The target is a variable lymphocyte receptor B cassette from the sea lamprey, *Petromyzon marinus*, one of the leucine-rich repeat proteins that serve lampreys as antibodies.

Target: SCSVFYGFQRTNCEAKGLSSVPSEIPDNTQWLNLNSNRMESLPEGVFDRVVPHSLALYDNQLSALPAGVFDRLINLKELYFSNNQLTSLPAGCFDKLTKLMTLHLSSKQLTDLPEGGFDRLVNLQHLGLCCMKLTELPSGAFDKLTRLKQLGLDQN

The site combines strand residues, among them Phe5, Arg10, Trp31, Glu78, His104 and His126, with loop residues such as Glu14, Tyr58, Asp59, Lys77 and Lys149. It therefore offers aromatic surface alongside charges of both signs. The binder is a nanobody of 123 residues, and both chains are numbered sequentially from their first residue.

Starting binder: QVQLVESGGGLVQAGGSLRLSCAASGFTGKIETMGWYRQAPGKEREFVAAILRRIDFSYYADSVKGRFTISRDNAKNTVYLQMNSLKPEDTAVYYCAVGLFPSWDEEEGYDYWGQGTQVTVSS

The structures here are models, and every statement about binding is a prediction drawn from them, not a measurement. Each step is compared with the incumbent, the best design so far.

## Step 1: positions 57 and 100

When phenylalanine 57 to histidine (CDR2) and leucine 100 to glutamine (CDR3) are introduced into the incumbent, predicted binding holds roughly steady. The starting design remains the incumbent. His57 still packs against the target's His104, as Phe57 does. Gln100 keeps Leu100's contact with the target's Phe5 and its backbone hydrogen bond to Asn33, and adds a hydrogen bond to Asn12. Nearby, the binder's Ser103 loses its contact with Trp31. These small gains and losses may simply offset one another.

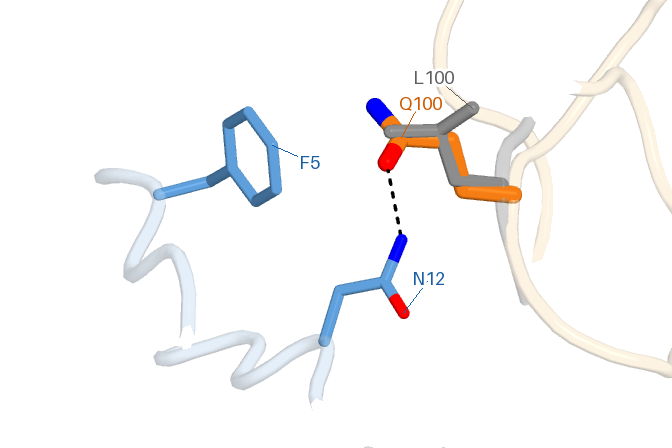
Leucine 100 to glutamine, with the old side chain in gray, the new one in orange and the target's Phe5 and Asn12 in blue. Dashes in these pictures mark polar contacts in a single prediction; the description keeps to bonds found in a majority of the models.

## Step 2: positions 103 and 109

It is through serine 103 to tyrosine and glycine 109 to isoleucine, both in CDR3, that the binder is modified, and its predicted affinity for the target rises. The pair is carried forward. Ser103 touches only the target's Trp31. Tyr103 packs against Trp31, Ser54, Leu55, Ala56, Glu78 and Tyr80, and its side chain hydrogen-bonds to the backbone of Leu32, Ser54 and Ala56. Gly109 makes only slight contact with Arg10 and Trp31, whereas Ile109 packs against both and adds a backbone hydrogen bond to Arg10. The larger side chains probably help by covering more of the target, though the two shares cannot be separated.

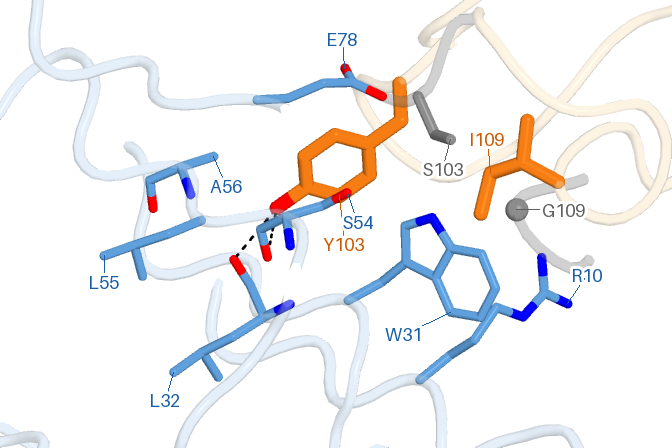
Serine 103 to tyrosine and glycine 109 to isoleucine, near the target's Arg10, Trp31, Leu32, Ser54, Leu55, Ala56 and Glu78.

## Step 3: positions 106 and 111

Were the binder to take on glutamate 106 to tyrosine and aspartate 111 to asparagine, both in CDR3, the predicted result would be a large loss of binding. The incumbent stands. Glu106 forms a salt bridge with the target's Lys77, and Asp111 forms one with Arg10. The variant has no reliably modelled pose, so its new contacts cannot be read. Both replacements are uncharged, and losing the two salt bridges is a likely contributor.

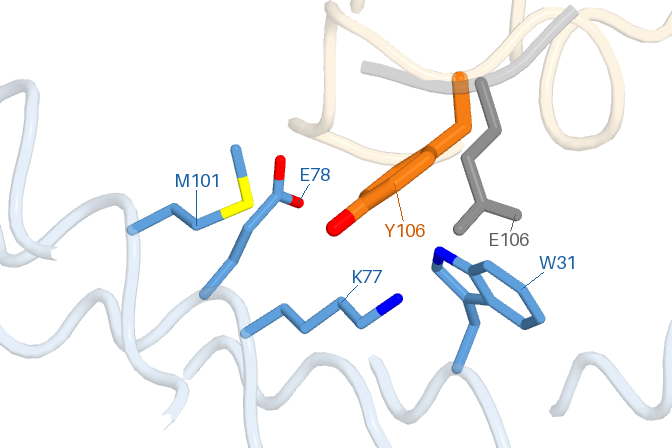
Glutamate 106 to tyrosine, with the target's Trp31, Lys77, Glu78 and Met101.

## Step 4: positions 106 and 111 again

The combination of glutamate 106 to tryptophan and aspartate 111 to tyrosine is predicted to be strongly unfavorable for binding. It is not kept. The same salt bridges, to the target's Lys77 and Arg10, are at stake, and again the model settles on no trustworthy placement. Aromatic bulk does not appear to make up for the missing negative charges, although the two positions change together here as well.

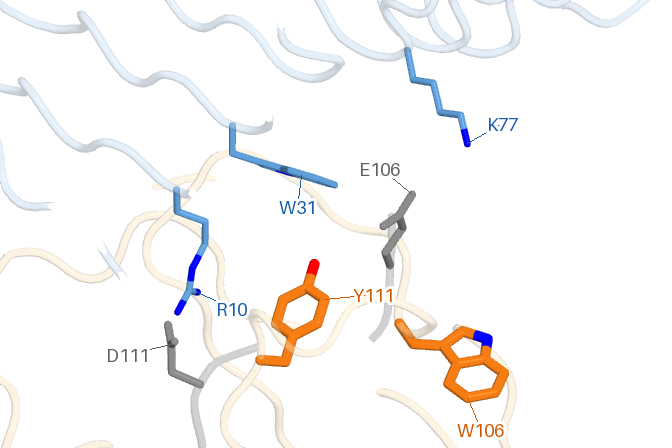
Glutamate 106 to tryptophan and aspartate 111 to tyrosine, with the target's Arg10, Trp31 and Lys77.

## Step 5: positions 108 and 109

When glutamate 108 to tyrosine and isoleucine 109 to leucine are introduced in CDR3, the complex with the target is predicted to be weaker. The incumbent is retained. Locally little changes: Tyr108 still packs against the target's Trp31, and Leu109 keeps both the packing on Arg10 and Trp31 and the backbone hydrogen bond to Arg10. The visible losses lie at the binder's Arg54, which gives up a salt bridge with Glu14 and hydrogen bonds to Ser36 and Tyr58. Those losses may account for the decline, but the contacts do not show why they follow from these substitutions.

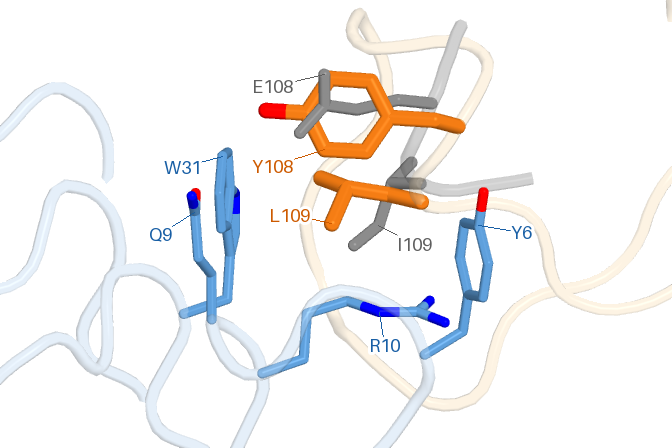
Glutamate 108 to tyrosine and isoleucine 109 to leucine, with the target's Tyr6, Gln9, Arg10 and Trp31.

## Step 6: positions 54 and 57

The variant carrying arginine 54 to lysine and phenylalanine 57 to tyrosine, both in CDR2, is expected to lose affinity for the target. It is set aside. Arg54 has salt bridges with the target's Glu14 and Asp59; Lys54 keeps only the one with Asp59. Phe57 packs across His104, His126, Leu127, Gly128, Gln150, Leu151 and Gly152. Tyr57 gains hydrogen bonds to His126 and to the backbone of Gln150, but loses Leu127, Leu151 and Gly152. The added polarity may suit this partly nonpolar patch less well, though either substitution could be responsible.

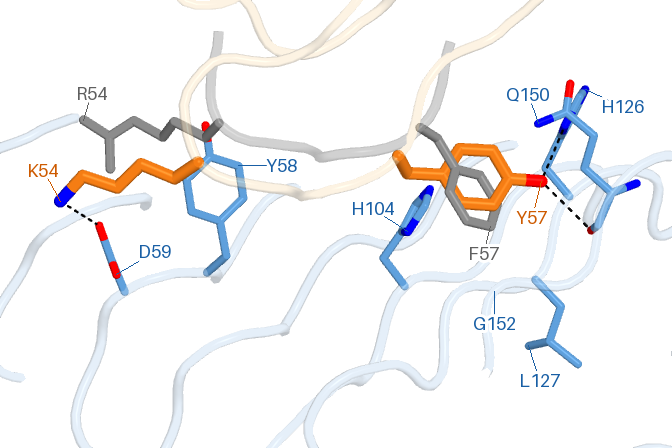
Arginine 54 to lysine and phenylalanine 57 to tyrosine, with the target's Tyr58, Asp59, His104, His126, Leu127, Gln150 and Gly152.

## Step 7: positions 57 and 104

When phenylalanine 57 to valine (CDR2) and tryptophan 104 to glutamine (CDR3) are introduced into the incumbent, predicted binding declines sharply. The incumbent is unchanged. Phe57 has the broad packing described above, while Trp104 packs against the target's His126 and hydrogen-bonds to Tyr80. No dependable pose emerges for the variant. Both substitutions remove an aromatic ring from a site rich in histidine, which plausibly costs packing.

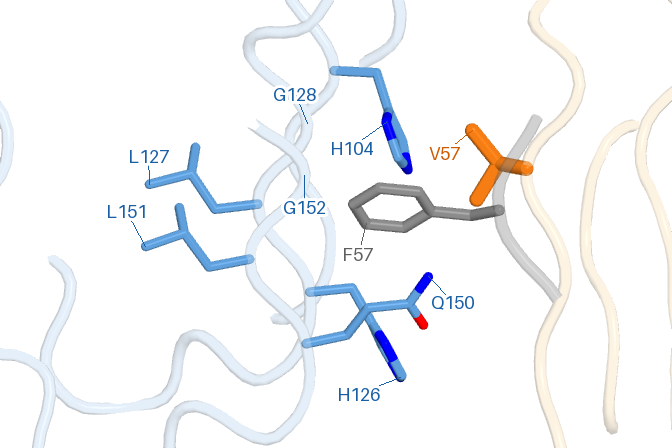
Phenylalanine 57 to valine, with the target's His104, His126, Leu127, Gly128, Gln150, Leu151 and Gly152.

## Step 8: positions 54 and 105

It is through arginine 54 to lysine (CDR2) and aspartate 105 to isoleucine (CDR3) that the binder is modified, and its predicted affinity for the target rises by a large margin. This variant becomes the incumbent. Lys54 again keeps the salt bridge with the target's Asp59 and gives up the one with Glu14. Asp105 sits close to Glu78, a like charge. Ile105 instead packs against Lys77, Glu78 and Met101 and makes a backbone hydrogen bond to Glu78. Relief of that repulsion is a reasonable explanation, but lysine 54 may also contribute.

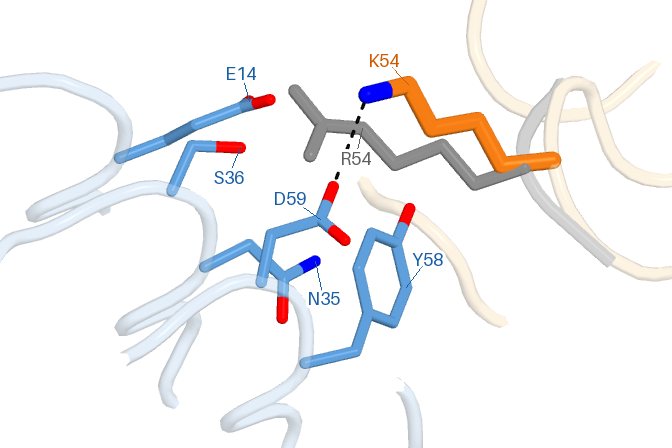
Arginine 54 to lysine, with the target's Glu14, Asn35, Ser36, Tyr58 and Asp59.

## Step 9: positions 55 and 111

Were the binder to take on isoleucine 55 to valine (CDR2) and aspartate 111 to arginine (CDR3), the predicted result would be a large loss of binding. The substitutions are dropped. Ile55 packs against the target's Tyr58, Tyr80 and His104; valine is similar but smaller. Asp111 pairs with Arg10 and hydrogen-bonds to Tyr6. The variant's pose is too uncertain to interpret, but an arginine at 111 would replace attraction to Arg10 with like charge, a probable part of the loss.

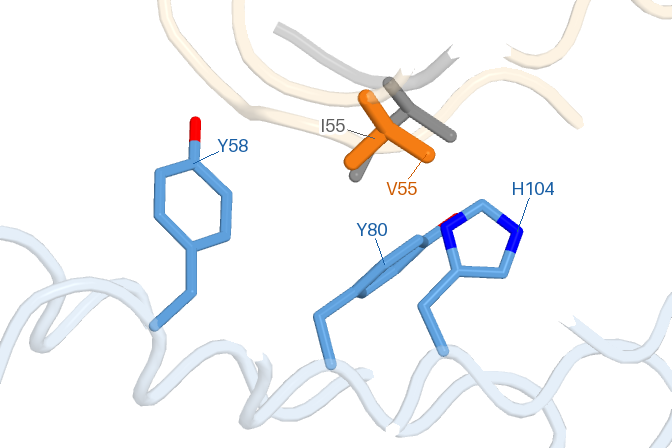
Isoleucine 55 to valine, with the target's Tyr58, Tyr80 and His104.

## Step 10: positions 32 and 58

The combination of glutamate 32 to histidine (CDR1) and serine 58 to alanine (CDR2) is predicted to be favorable for binding. It is the new incumbent. Glu32 lies near the target's Glu14, another like charge, whereas His32 hydrogen-bonds to it. Ala58 keeps the backbone hydrogen bond that Ser58 makes to Gln150. The binder's Arg53 loses its salt bridge with Glu14, yet removing the repulsion at position 32 may outweigh that.

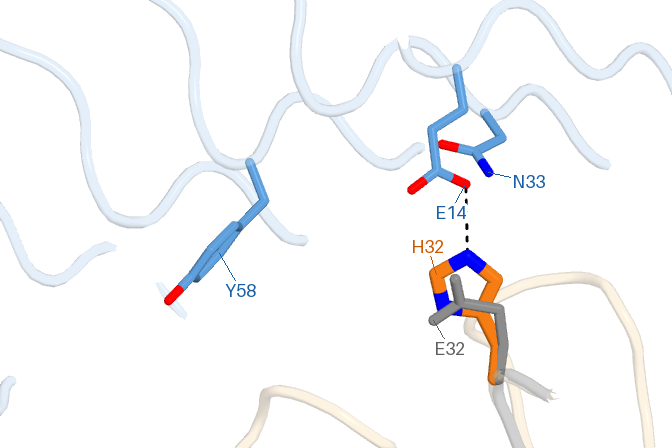
Glutamate 32 to histidine, with the target's Glu14, Asn33 and Tyr58.

## Step 11: positions 59 and 101

When tyrosine 59 to tryptophan (CDR2) and phenylalanine 101 to isoleucine (CDR3) are introduced, the complex with the target is predicted to be far weaker. The incumbent holds its place. Tyr59 packs against the target's Thr102 and His126 and hydrogen-bonds to His104. Phe101 packs against Phe5, Arg10, Thr11, Asn12 and Asn33. The variant cannot be placed with confidence. Isoleucine lacks the aromatic ring that Phe101 brings to this patch, which may be part of the cost.

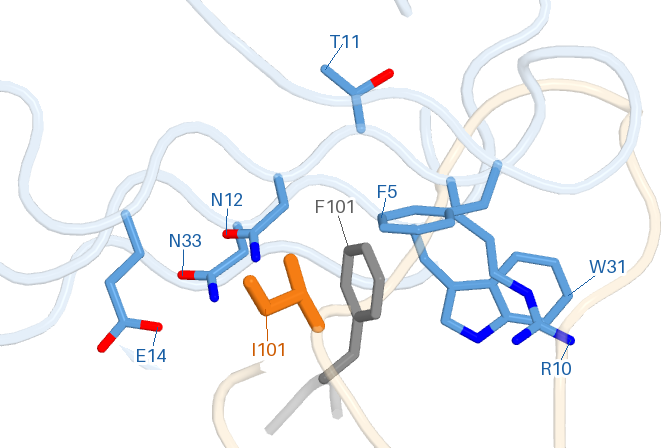
Phenylalanine 101 to isoleucine, laid onto the earlier design's pose, with the target's Phe5, Arg10, Thr11, Asn12, Glu14, Trp31 and Asn33.

## Step 12: positions 108 and 109 again

The variant with glutamate 108 to leucine and isoleucine 109 to valine, both in CDR3, is expected to lose a great deal of affinity for the target. It is rejected. Glu108 packs against the target's Trp31 and makes a backbone hydrogen bond to Arg10; Ile109 packs against both residues. With no credible pose, the contacts leave the size of the loss unexplained. Valine's smaller size might matter, but leucine 109, no smaller than isoleucine, also accompanied a decline.

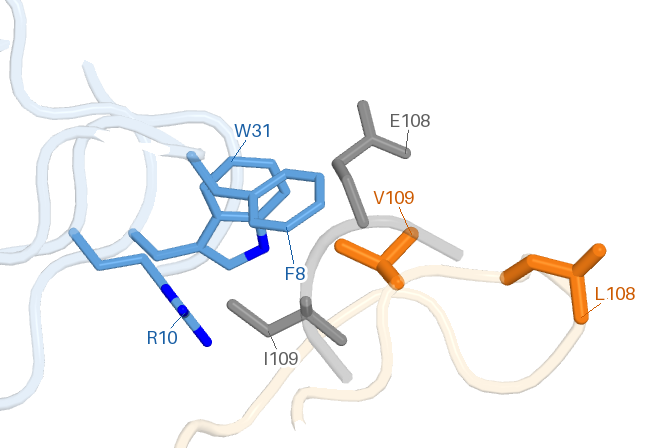
Glutamate 108 to leucine and isoleucine 109 to valine, with the target's Phe8, Arg10 and Trp31.

## Step 13: positions 103 and 105

When tyrosine 103 to serine and isoleucine 105 to tyrosine are introduced into the incumbent's CDR3, predicted binding declines. Neither is adopted. Tyr103's wide packing shrinks to hydrogen bonds between Ser103 and the target's Trp31 and Glu78. Tyr105 still packs against Lys77 and Glu78 but loses Met101 and the backbone hydrogen bond to Glu78. The binder's Glu106 also loses its salt bridge with Lys77. The smaller side chain at 103 probably leaves surface uncovered, while tyrosine at 105 may add to the loss.

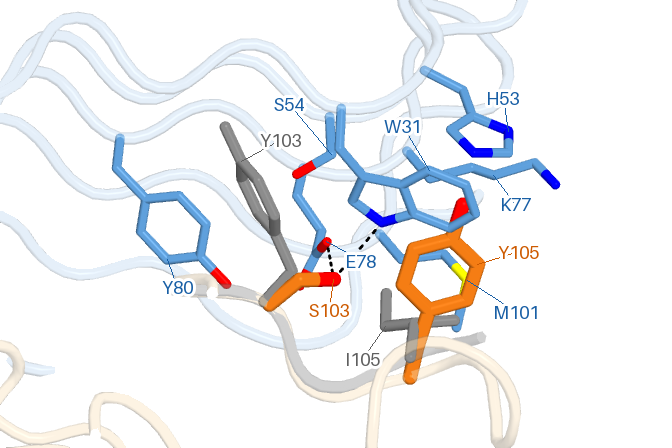
Tyrosine 103 to serine and isoleucine 105 to tyrosine, with the target's Trp31, His53, Ser54, Lys77, Glu78, Tyr80 and Met101.

## Step 14: positions 58 and 105

It is through alanine 58 to leucine (CDR2) and isoleucine 105 to phenylalanine (CDR3) that the binder is modified, and its predicted affinity for the target falls steeply. The incumbent remains. The contacts barely account for this: Leu58 keeps the backbone hydrogen bond to the target's Gln150, and Phe105 keeps every contact of Ile105. The one listed loss is packing between the binder's Glu106 and Trp31. Extra bulk at either position could be poorly tolerated, but that is only a guess.

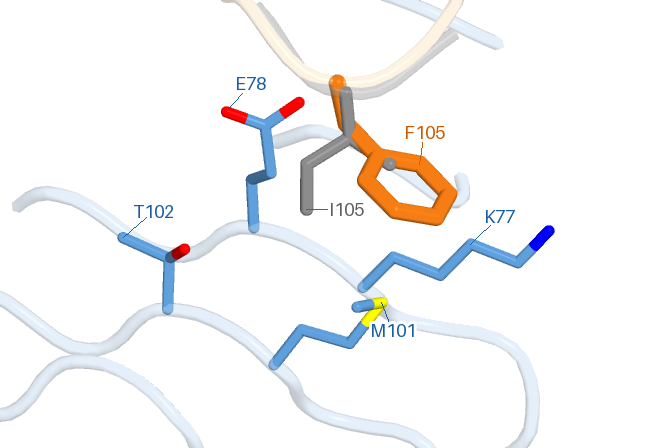
Isoleucine 105 to phenylalanine, with the target's Lys77, Glu78, Met101 and Thr102.

## Step 15: positions 54 and 102

Were the binder to take on lysine 54 to histidine (CDR2) and proline 102 to tyrosine (CDR3), the predicted result would be a large loss of binding. The incumbent is kept. Lys54 packs against the target's Tyr58 and pairs with Asp59, while Pro102 packs against Asn33. The variant yields no pose worth reading. Histidine is less reliably charged than lysine, so a weakened pairing with Asp59 is one plausible cause; the effect of tyrosine 102 cannot be separated from it.

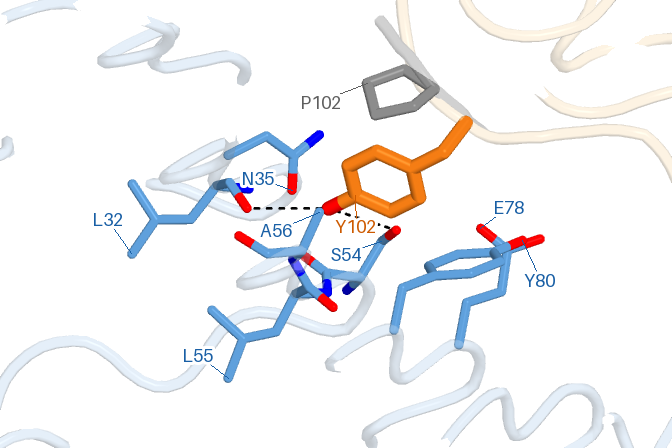
Proline 102 to tyrosine, with the target's Leu32, Asn35, Ser54, Leu55, Ala56, Glu78 and Tyr80.

## The final design

The best design is the incumbent from step 10. It carries histidine 32, lysine 54, alanine 58, tyrosine 103, isoleucine 105 and isoleucine 109, and is predicted to bind far better than the starting design.

Final binder: QVQLVESGGGLVQAGGSLRLSCAASGFTGKIHTMGWYRQAPGKEREFVAAILRKIDFAYYADSVKGRFTISRDNAKNTVYLQMNSLKPEDTAVYYCAVGLFPYWIEEEIYDYWGQGTQVTVSS

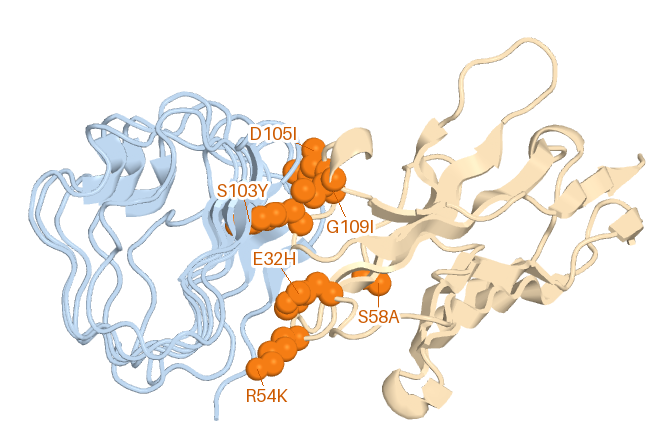
The whole final complex, with the target in pale blue, the binder in pale orange and the side chains that differ from the start as orange spheres.

## What this target wants from a binder

The predictions favor a large aromatic side chain at binder position 103, where tyrosine reaches from the target's Trp31 to Tyr80, and a compact nonpolar one at 105, beside Lys77, Glu78 and Met101. Isoleucine is the best residue tried at 109, against Arg10 and Trp31. Phenylalanine at 57 suits the patch around His104 and His126: histidine was about neutral there in the starting design, while tyrosine and valine accompanied losses in later ones. Phe101, Tyr59 and Trp104 also look worth keeping, although each was changed only alongside another residue.

Charge should complement the target. The predictions favor acidic residues at 106 and 111, facing Lys77 and Arg10, and lysine at 54, facing Asp59. They disfavor acidic residues at 32 and 105, which lie near Glu14 and Glu78. Because every step changed two positions, these preferences describe combinations more securely than single residues, and whether any of the designs binds remains unknown.